# Side-chain replacements in a nanobody against a bacterial copper-binding protein

The target was a copper-binding protein from Gammaproteobacteria, with this sequence: KPGTVHTVATAQAVGVITAIDTKENILTLDHEAIPAIKWPAMTMGFKVADPALLNGLTVGEKVDFELKIEGESQIIVAVKKSS

The starting nanobody, numbered sequentially along the chain, was: DVQLVESGGGLVQAGGSLRLSCAASGFTFSSYNMYWGRQAPGKGREWVSGISYDGRLLAYASSVKGRFTISRDNAKNTLYLQMNNLKPEDTALYYCVKFTLLVDPDTGAIIPEEYWGQGTQVTVSS

This is the structural model for those sequences.
Amino acid sequence: KPGTVHTVATAQAVGVITAIDTKENILTLDHEAIPAIKWPAMTMGFKVADPALLNGLTVGEKVDFELKIEGESQIIVAVKKSS
Amino acid sequence: DVQLVESGGGLVQAGGSLRLSCAASGFTFSSYNMYWGRQAPGKGREWVSGISYDGRLLAYASSVKGRFTISRDNAKNTLYLQMNNLKPEDTALYYCVKFTLLVDPDTGAIIPEEYWGQGTQVTVSS
């Protein structure tokens, strides 16, 4: 999977939802390490690009999510329930 | 040149508190996310806490959440870590870390870039 186009400026991640803030559109995740960006496992809040991505999510769910890297911001652009 | 100078370490008894400071220079501090890392004797470096450039988003390792509080003062180019209810397992060299994700303008690749200070020793006695 070599390739010139591996999710340029994006990173894939996995975590368990610990909080959902629908007013500020922040999803807080206890996420596994994200080696592609040298991030360790941490609990961290992320802005969500589209509030509709929060629909149907609940605290305690394990999700796959995608981060868009924009300067010093990392924004969730996709969320999918794991299994 | 990026310079990160930690201070505030020392010897403290279990249950005690310390406040670490990091004086930053050589870059526009208020534009970058900042972090604390640590290295316990005989172990690898681990991340402790992070804070966004504007101070709005905070991150903590599970081992310190609820006991440590990260903060920053952008007017003073200073990063802080308030450590409460210290335990012997918190004994470590604590580092101020500037960590950024660069996007290569020619290739679009994400390039992690990190700078670590010299560290300040925290020793927690039982």

Every complex described here was modeled, so both structures and binding outcomes are predictions rather than measurements.

## CDR1 and the target's E72 loop

The first replacement was N33Q. In the starting design, the binder's N33 lay against the target's E72 and made several hydrogen bonds with it, involving both backbone and side chains. The N33Q variant was a drop, predicted to bind worse, and the start remained the parent, meaning the best design so far. The variant could not be placed reliably on the target. Glutamine keeps the amide but carries it one carbon farther out, which probably spoiled the hydrogen-bond geometry.

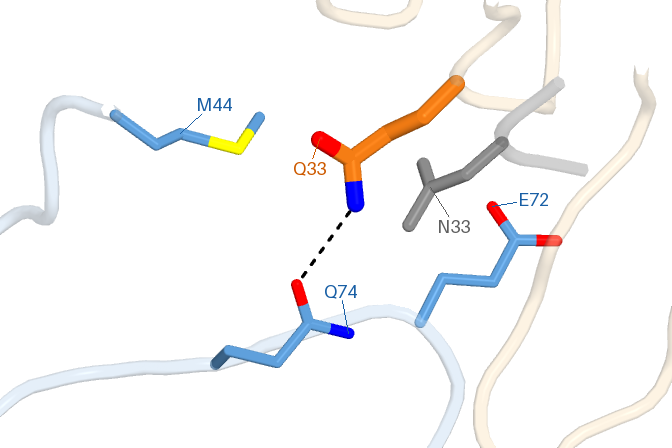
N33Q near target M44, E72 and Q74, with the old side chain in gray, the new one in orange and target residues in blue. Here and below, any dashes link polar atoms that lie close in one sampled model; the text counts only contacts that most of the models share.

## The nonpolar contacts of CDR2 and CDR3

Next came L57V, F99V and I110V together. The binder's L57 had rested on target I26, F99 on K38 and W39, and I110 on A9 and I37. Judged against the parent, this variant's predicted hold was far looser, and it was discarded. No dependable binding mode emerged. Shrinking three hydrophobic side chains at once plausibly removed too much buried surface, though none could be blamed individually.

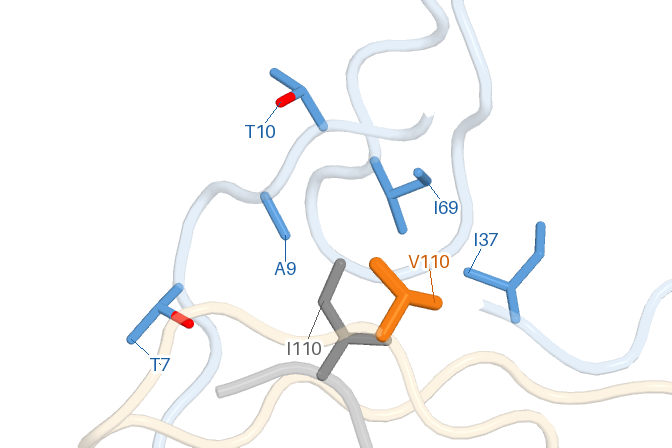
I110V with target T7, A9, T10, I37 and I69.

Another variant combined L57E, L58D and P112Q. Besides the L57 contact with target I26, this involved binder L58, which only grazed target T43, M44 and G45, and binder P112, which sat against target I37 and K38. Modeling suggested much poorer binding, so the parent stayed. The complex was too uncertain to read contacts from. All three positions had turned polar or charged, and burying such groups without partners is generally costly.

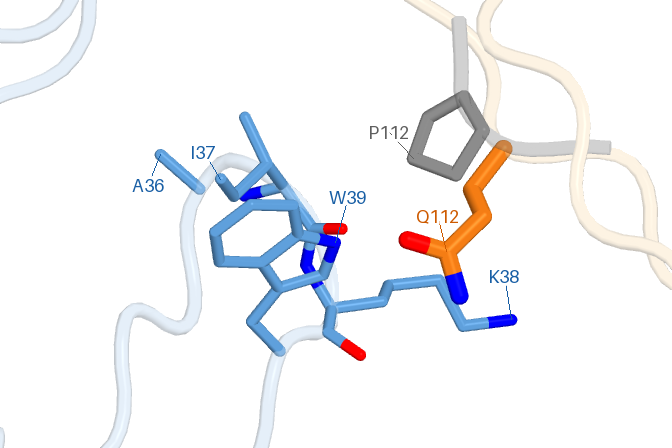
P112Q with target A36, I37, K38 and W39, the variant overlaid on the parent's pose.

P105E changed a CDR3 proline that had no lasting contact with the target. The P105E variant came out as no predicted gain and no loss, and was not kept. The glutamate found no steady partner either. It presumably faced solvent, where a charge is easily accommodated.

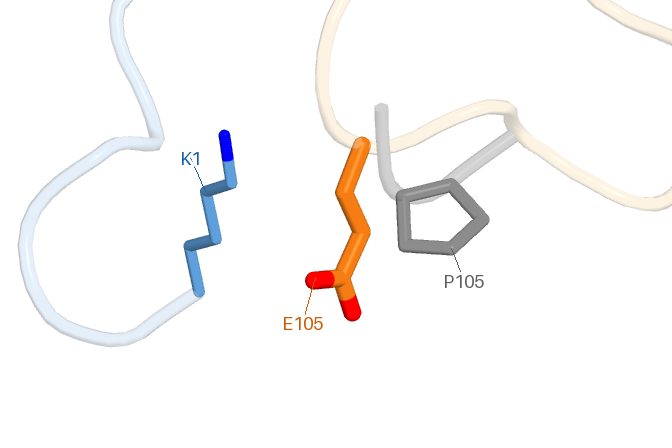
P105E with target K1.

## CDR2 and its neighbors

L57D altered only the binder leucine that lay against target I26. Compared with the parent, the modeled grip was much looser, and the variant was set aside. It had no trustworthy pose. A short carboxylate is a poor partner for isoleucine and is expensive to strip of water, so this position appeared to need a nonpolar side chain.

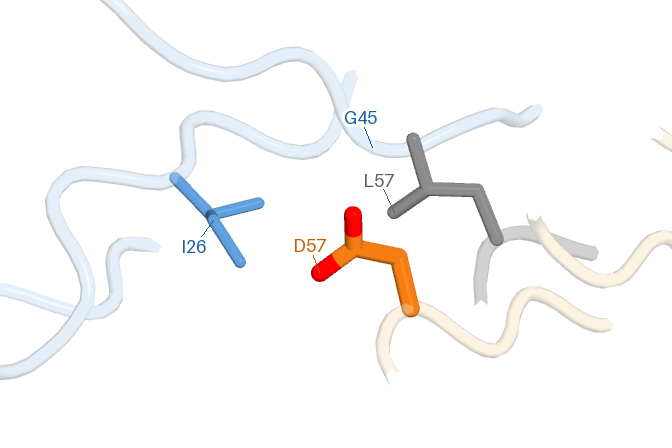
L57D with target I26 and G45.

Y53I replaced a binder tyrosine that leaned on target E72. The prediction pointed to poorer binding, leaving the parent in place. I53 still touched E72, but the binder's N33 lost its packing against that same glutamate. The flat ring may have helped hold E72 against N33 in a way that a branched aliphatic group could not.

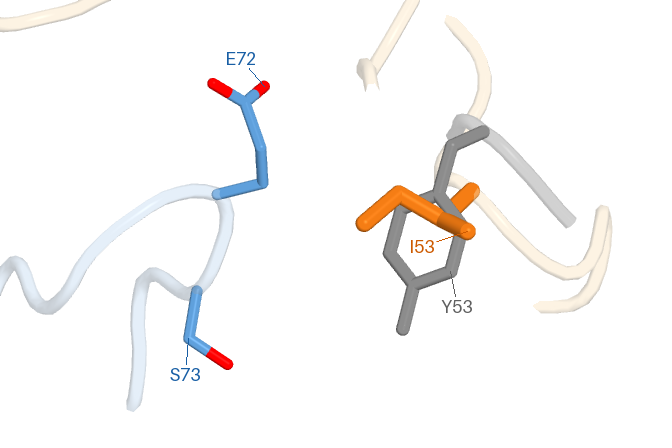
Y53I with target E72 and S73.

Y35F and L57I were then paired. The binder's Y35 had only brushed target W39, while L57 had its usual contact with I26. This variant was a drop, with weaker predicted binding. F35 made no steady contact, I57 shifted to target M44 and G45, and binder Y53 came away from E72. Either the lost hydroxyl or the different branching at 57 could have nudged the binder out of position.

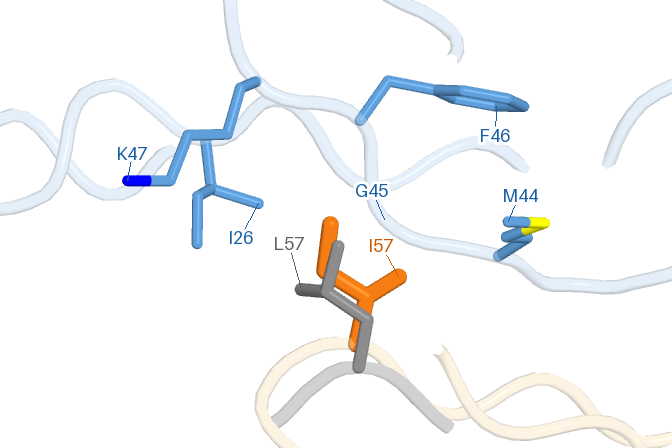
L57I with target I26, M44, G45, F46 and K47.

## CDR3 around the target's I37 to W39

L57I appeared again, now with F99H and E114D. In the parent, L57 met target I26, F99 covered target K38 and W39, and E114 formed a salt bridge with K38. Against that parent, the computed hold was neither firmer nor looser, so nothing was carried forward. I57 again moved to M44 and G45, H99 hydrogen-bonded to W39, and the shorter D114 lost the salt bridge. Binder W47 and L101 also gained contact with target W39. Gains around the tryptophan may have offset the losses, and the salt bridge was evidently dispensable in this combination.

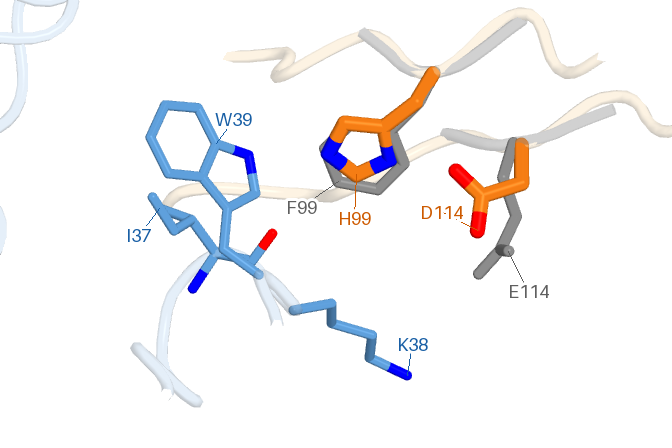
F99H and E114D with target I37, K38 and W39.

F99E, made alone, swapped the binder ring lying on target K38 and W39 for an acid. Modeling suggested far poorer binding, and it was rejected. No convincing complex formed, despite the chance of pairing with the lysine. Since histidine had been tolerated in combination, whereas the valine and glutamate variants had not, a flat ring beside W39 seemed to be what suited this position.

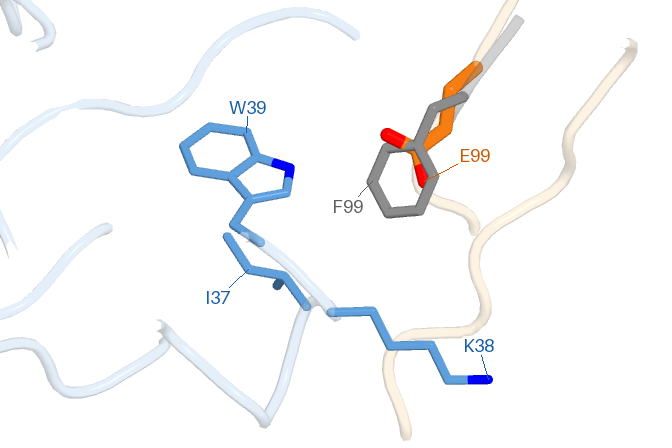
F99E with target I37, K38 and W39.

P112D replaced the binder proline resting against target I37 and K38. The P112D variant was another drop, expected to bind much worse. Its placement on the target was unreliable. Once more, an acid near K38 brought no benefit. The likely explanation was that this spot wanted nonpolar contact with the isoleucine or the lysine's hydrocarbon stem.

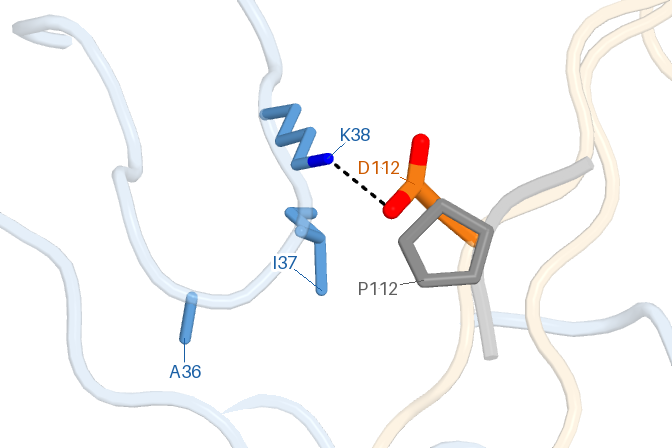
P112D with target A36, I37 and K38.

S31R, I110L and P112V followed as a set. Binder S31 had been at the fringe of target E72, I110 against A9 and I37, and P112 against I37 and K38. Next to the parent, the predicted hold was far looser, and the set was abandoned. The model settled on no clear arrangement. Both CDR3 replacements stayed hydrophobic, so shape may have mattered there, but the bulky new arginine could equally have been responsible.

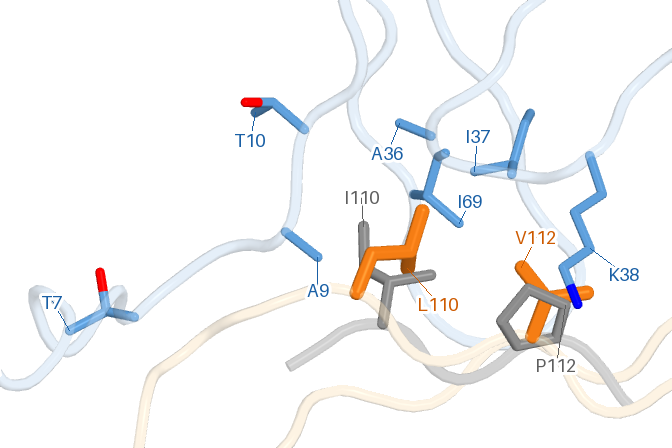
I110L and P112V with target T7, A9, T10, A36, I37, K38 and I69.

## CDR2 along the target's T43 to K47 strand

L58F enlarged the binder leucine that had skimmed target T43, M44 and G45. The calculation suggested much better binding, and this variant became the parent. F58 formed a backbone-to-backbone hydrogen bond with target G45, next to the one the starting design had between binder Y60 and target T43. Binder W47 also gained contact with target W39, and binder L57 with target K47.

The ring itself made no direct contact with the target. Its effect was probably indirect, perhaps settling the CDR2 strand so that its backbone paired better with the target's.

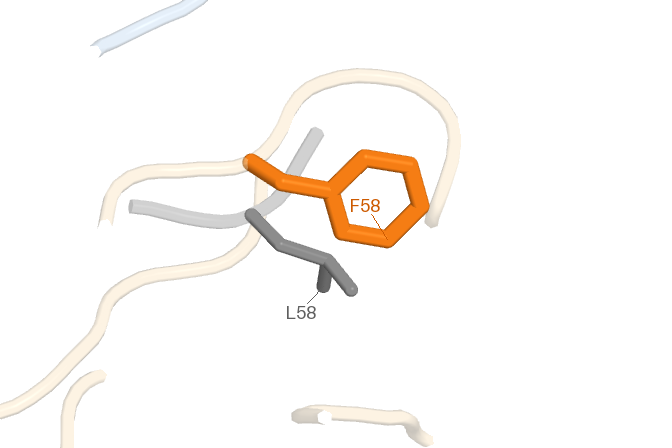
L58F, with no target residue close enough to be drawn.

On the new parent came Y35A and R56I. Binder Y35 had no persistent target contact, and R56 lightly touched target E24 and I26. This variant was a keeper, predicted to bind better, and took over as parent. A35 still made no steady contact, and I56 only grazed target I26 and K47. Elsewhere, binder L101 reached target Q74 and P112 regained contact with I37, while W47 lost W39. Removing the tyrosine may have let CDR3 settle, or removing the arginine may have eased repulsion from K47, but the two effects were not separated.

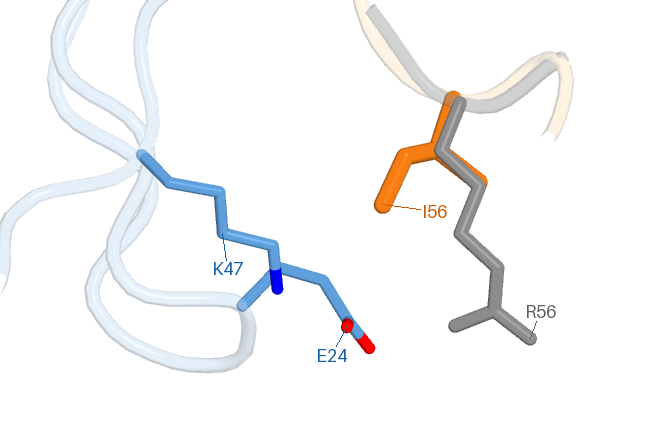
R56I with target E24 and K47.

## CDR1 and the length of CDR3

Y32F, T107S and G108E were tried together. Binder Y32 lay against target E72, T107 had no regular partner, and G108 just reached target A9. Judged against the parent, the modeled hold was neither firmer nor looser, and the parent was retained. F32 kept the E72 contact, while S107 and E108 stayed as peripheral as their predecessors. The tyrosine hydroxyl apparently contributed little.

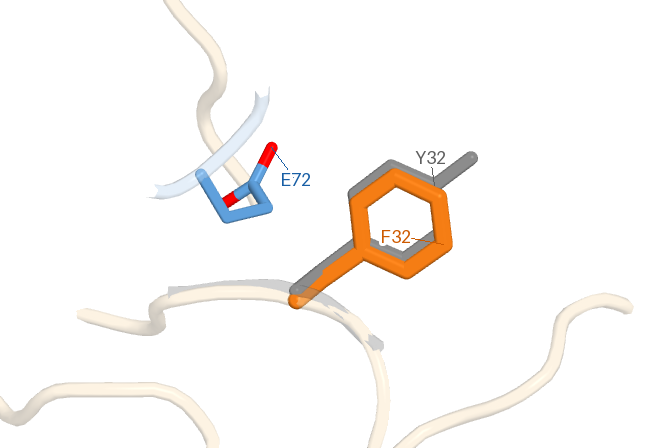
Y32F with target E72.

V103L lengthened a binder valine that fitted against target T7 and A9. Modeling indicated far poorer binding, so the valine stayed. L103 touched T7 but no longer A9, and farther away binder Y32 lost target E72 and binder L101 lost target Q74. The spot seemed sized for a compact side chain, with one extra carbon enough to lever other contacts apart.

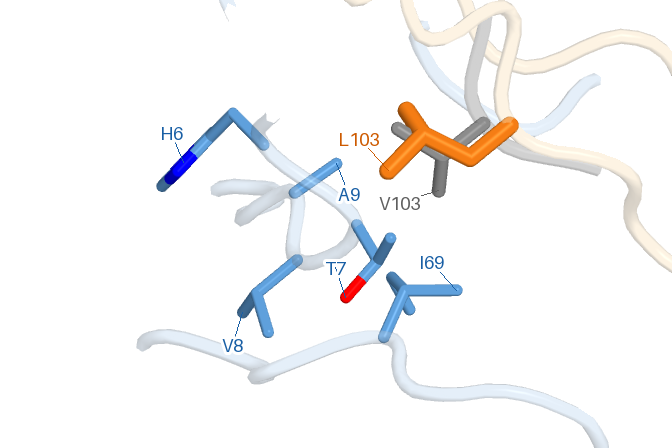
V103L with target H6, T7, V8, A9 and I69.

L101W, P105E and P112L were made at once. Binder L101 had nestled among target I37, W39, I69 and Q74, P105 had grazed V5 and H6, and P112 had touched I37 and K38. The variant was a keeper, with better predicted binding, and became the parent. W101 lay against I37, W39 and Q74 and hydrogen-bonded to the I37 backbone. E105 met T7, and L112 rested on K38. Binder W47 recovered target W39, while binder L57 lost target K47.

Tryptophan offers both a broad surface and a hydrogen-bond donor, which made it an attractive explanation, but it was never tested alone. P105E had been neutral on an earlier parent, and L112 showed that proline was not essential there.

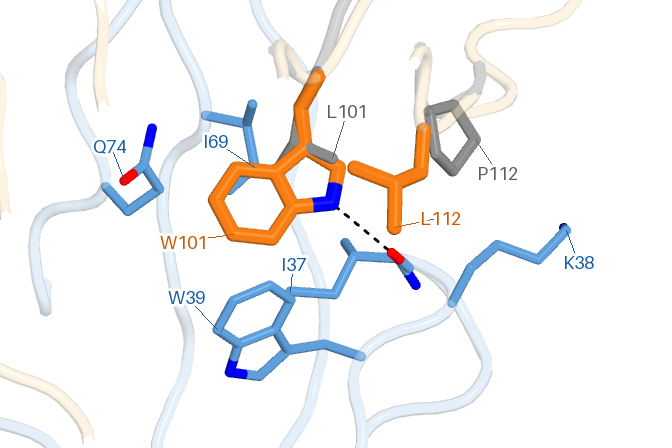
L101W and P112L with target I37, K38, W39, I69 and Q74.

## The rim of CDR2

I56H changed a binder residue that made only glancing contact with target K47. Relative to the parent, the predicted hold was about the same, and isoleucine was retained. H56 had no steady contact, and binder E105 lost its touch on target T7. Neither contact appeared to carry much weight.

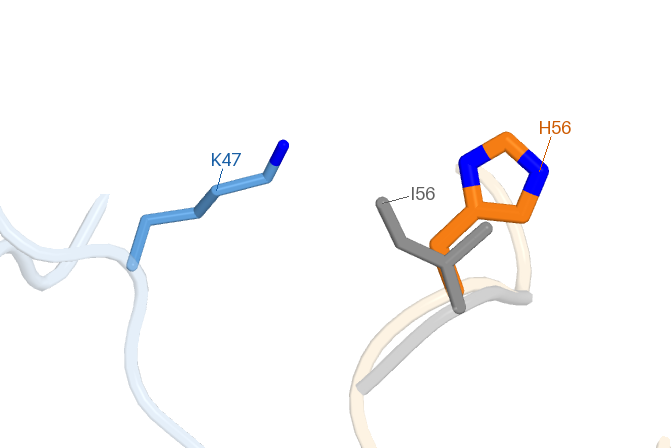
I56H with target K47.

## What this target wants from a binder

The best design carried Y35A, R56I, L58F, L101W, P105E and P112L. It had a confidently modeled interface and was predicted to bind far better than the start.

Its sequence was: DVQLVESGGGLVQAGGSLRLSCAASGFTFSSYNMAWGRQAPGKGREWVSGISYDGILFAYASSVKGRFTISRDNAKNTLYLQMNNLKPEDTALYYCVKFTWLVDEDTGAIILEEYWGQGTQVTVSS

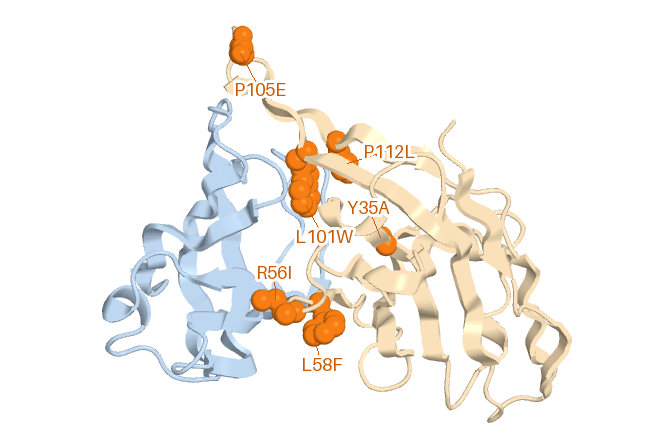
The whole final complex, with the target in pale blue, the binder in pale orange and side chains that differ from the start as orange spheres.

The predictions favored backbone pairing with the target's T43 to G45 strand through binder positions 58 and 60, helped by phenylalanine at 58, with leucine at 57 against target I26 and F46. At the target's E72 loop, they favored the short amide of binder N33 and the ring of Y53.

Around target I37 to P40, the preferred binder surface was aromatic and nonpolar: W47, a ring at 99, tryptophan at 101 and leucine or proline at 112. Beside target A9, the models favored keeping the compact V103, along with I110, although that residue was only changed in combinations. Binder positions 56, 105, 107 and 108 looked more permissive.

The predictions argued against acids at 57, 99 or 112, even with a target lysine nearby, and against shrinking several hydrophobic contacts together. They also disfavored lengthening the closely fitted side chains at 33 and 103, however conservative those replacements looked.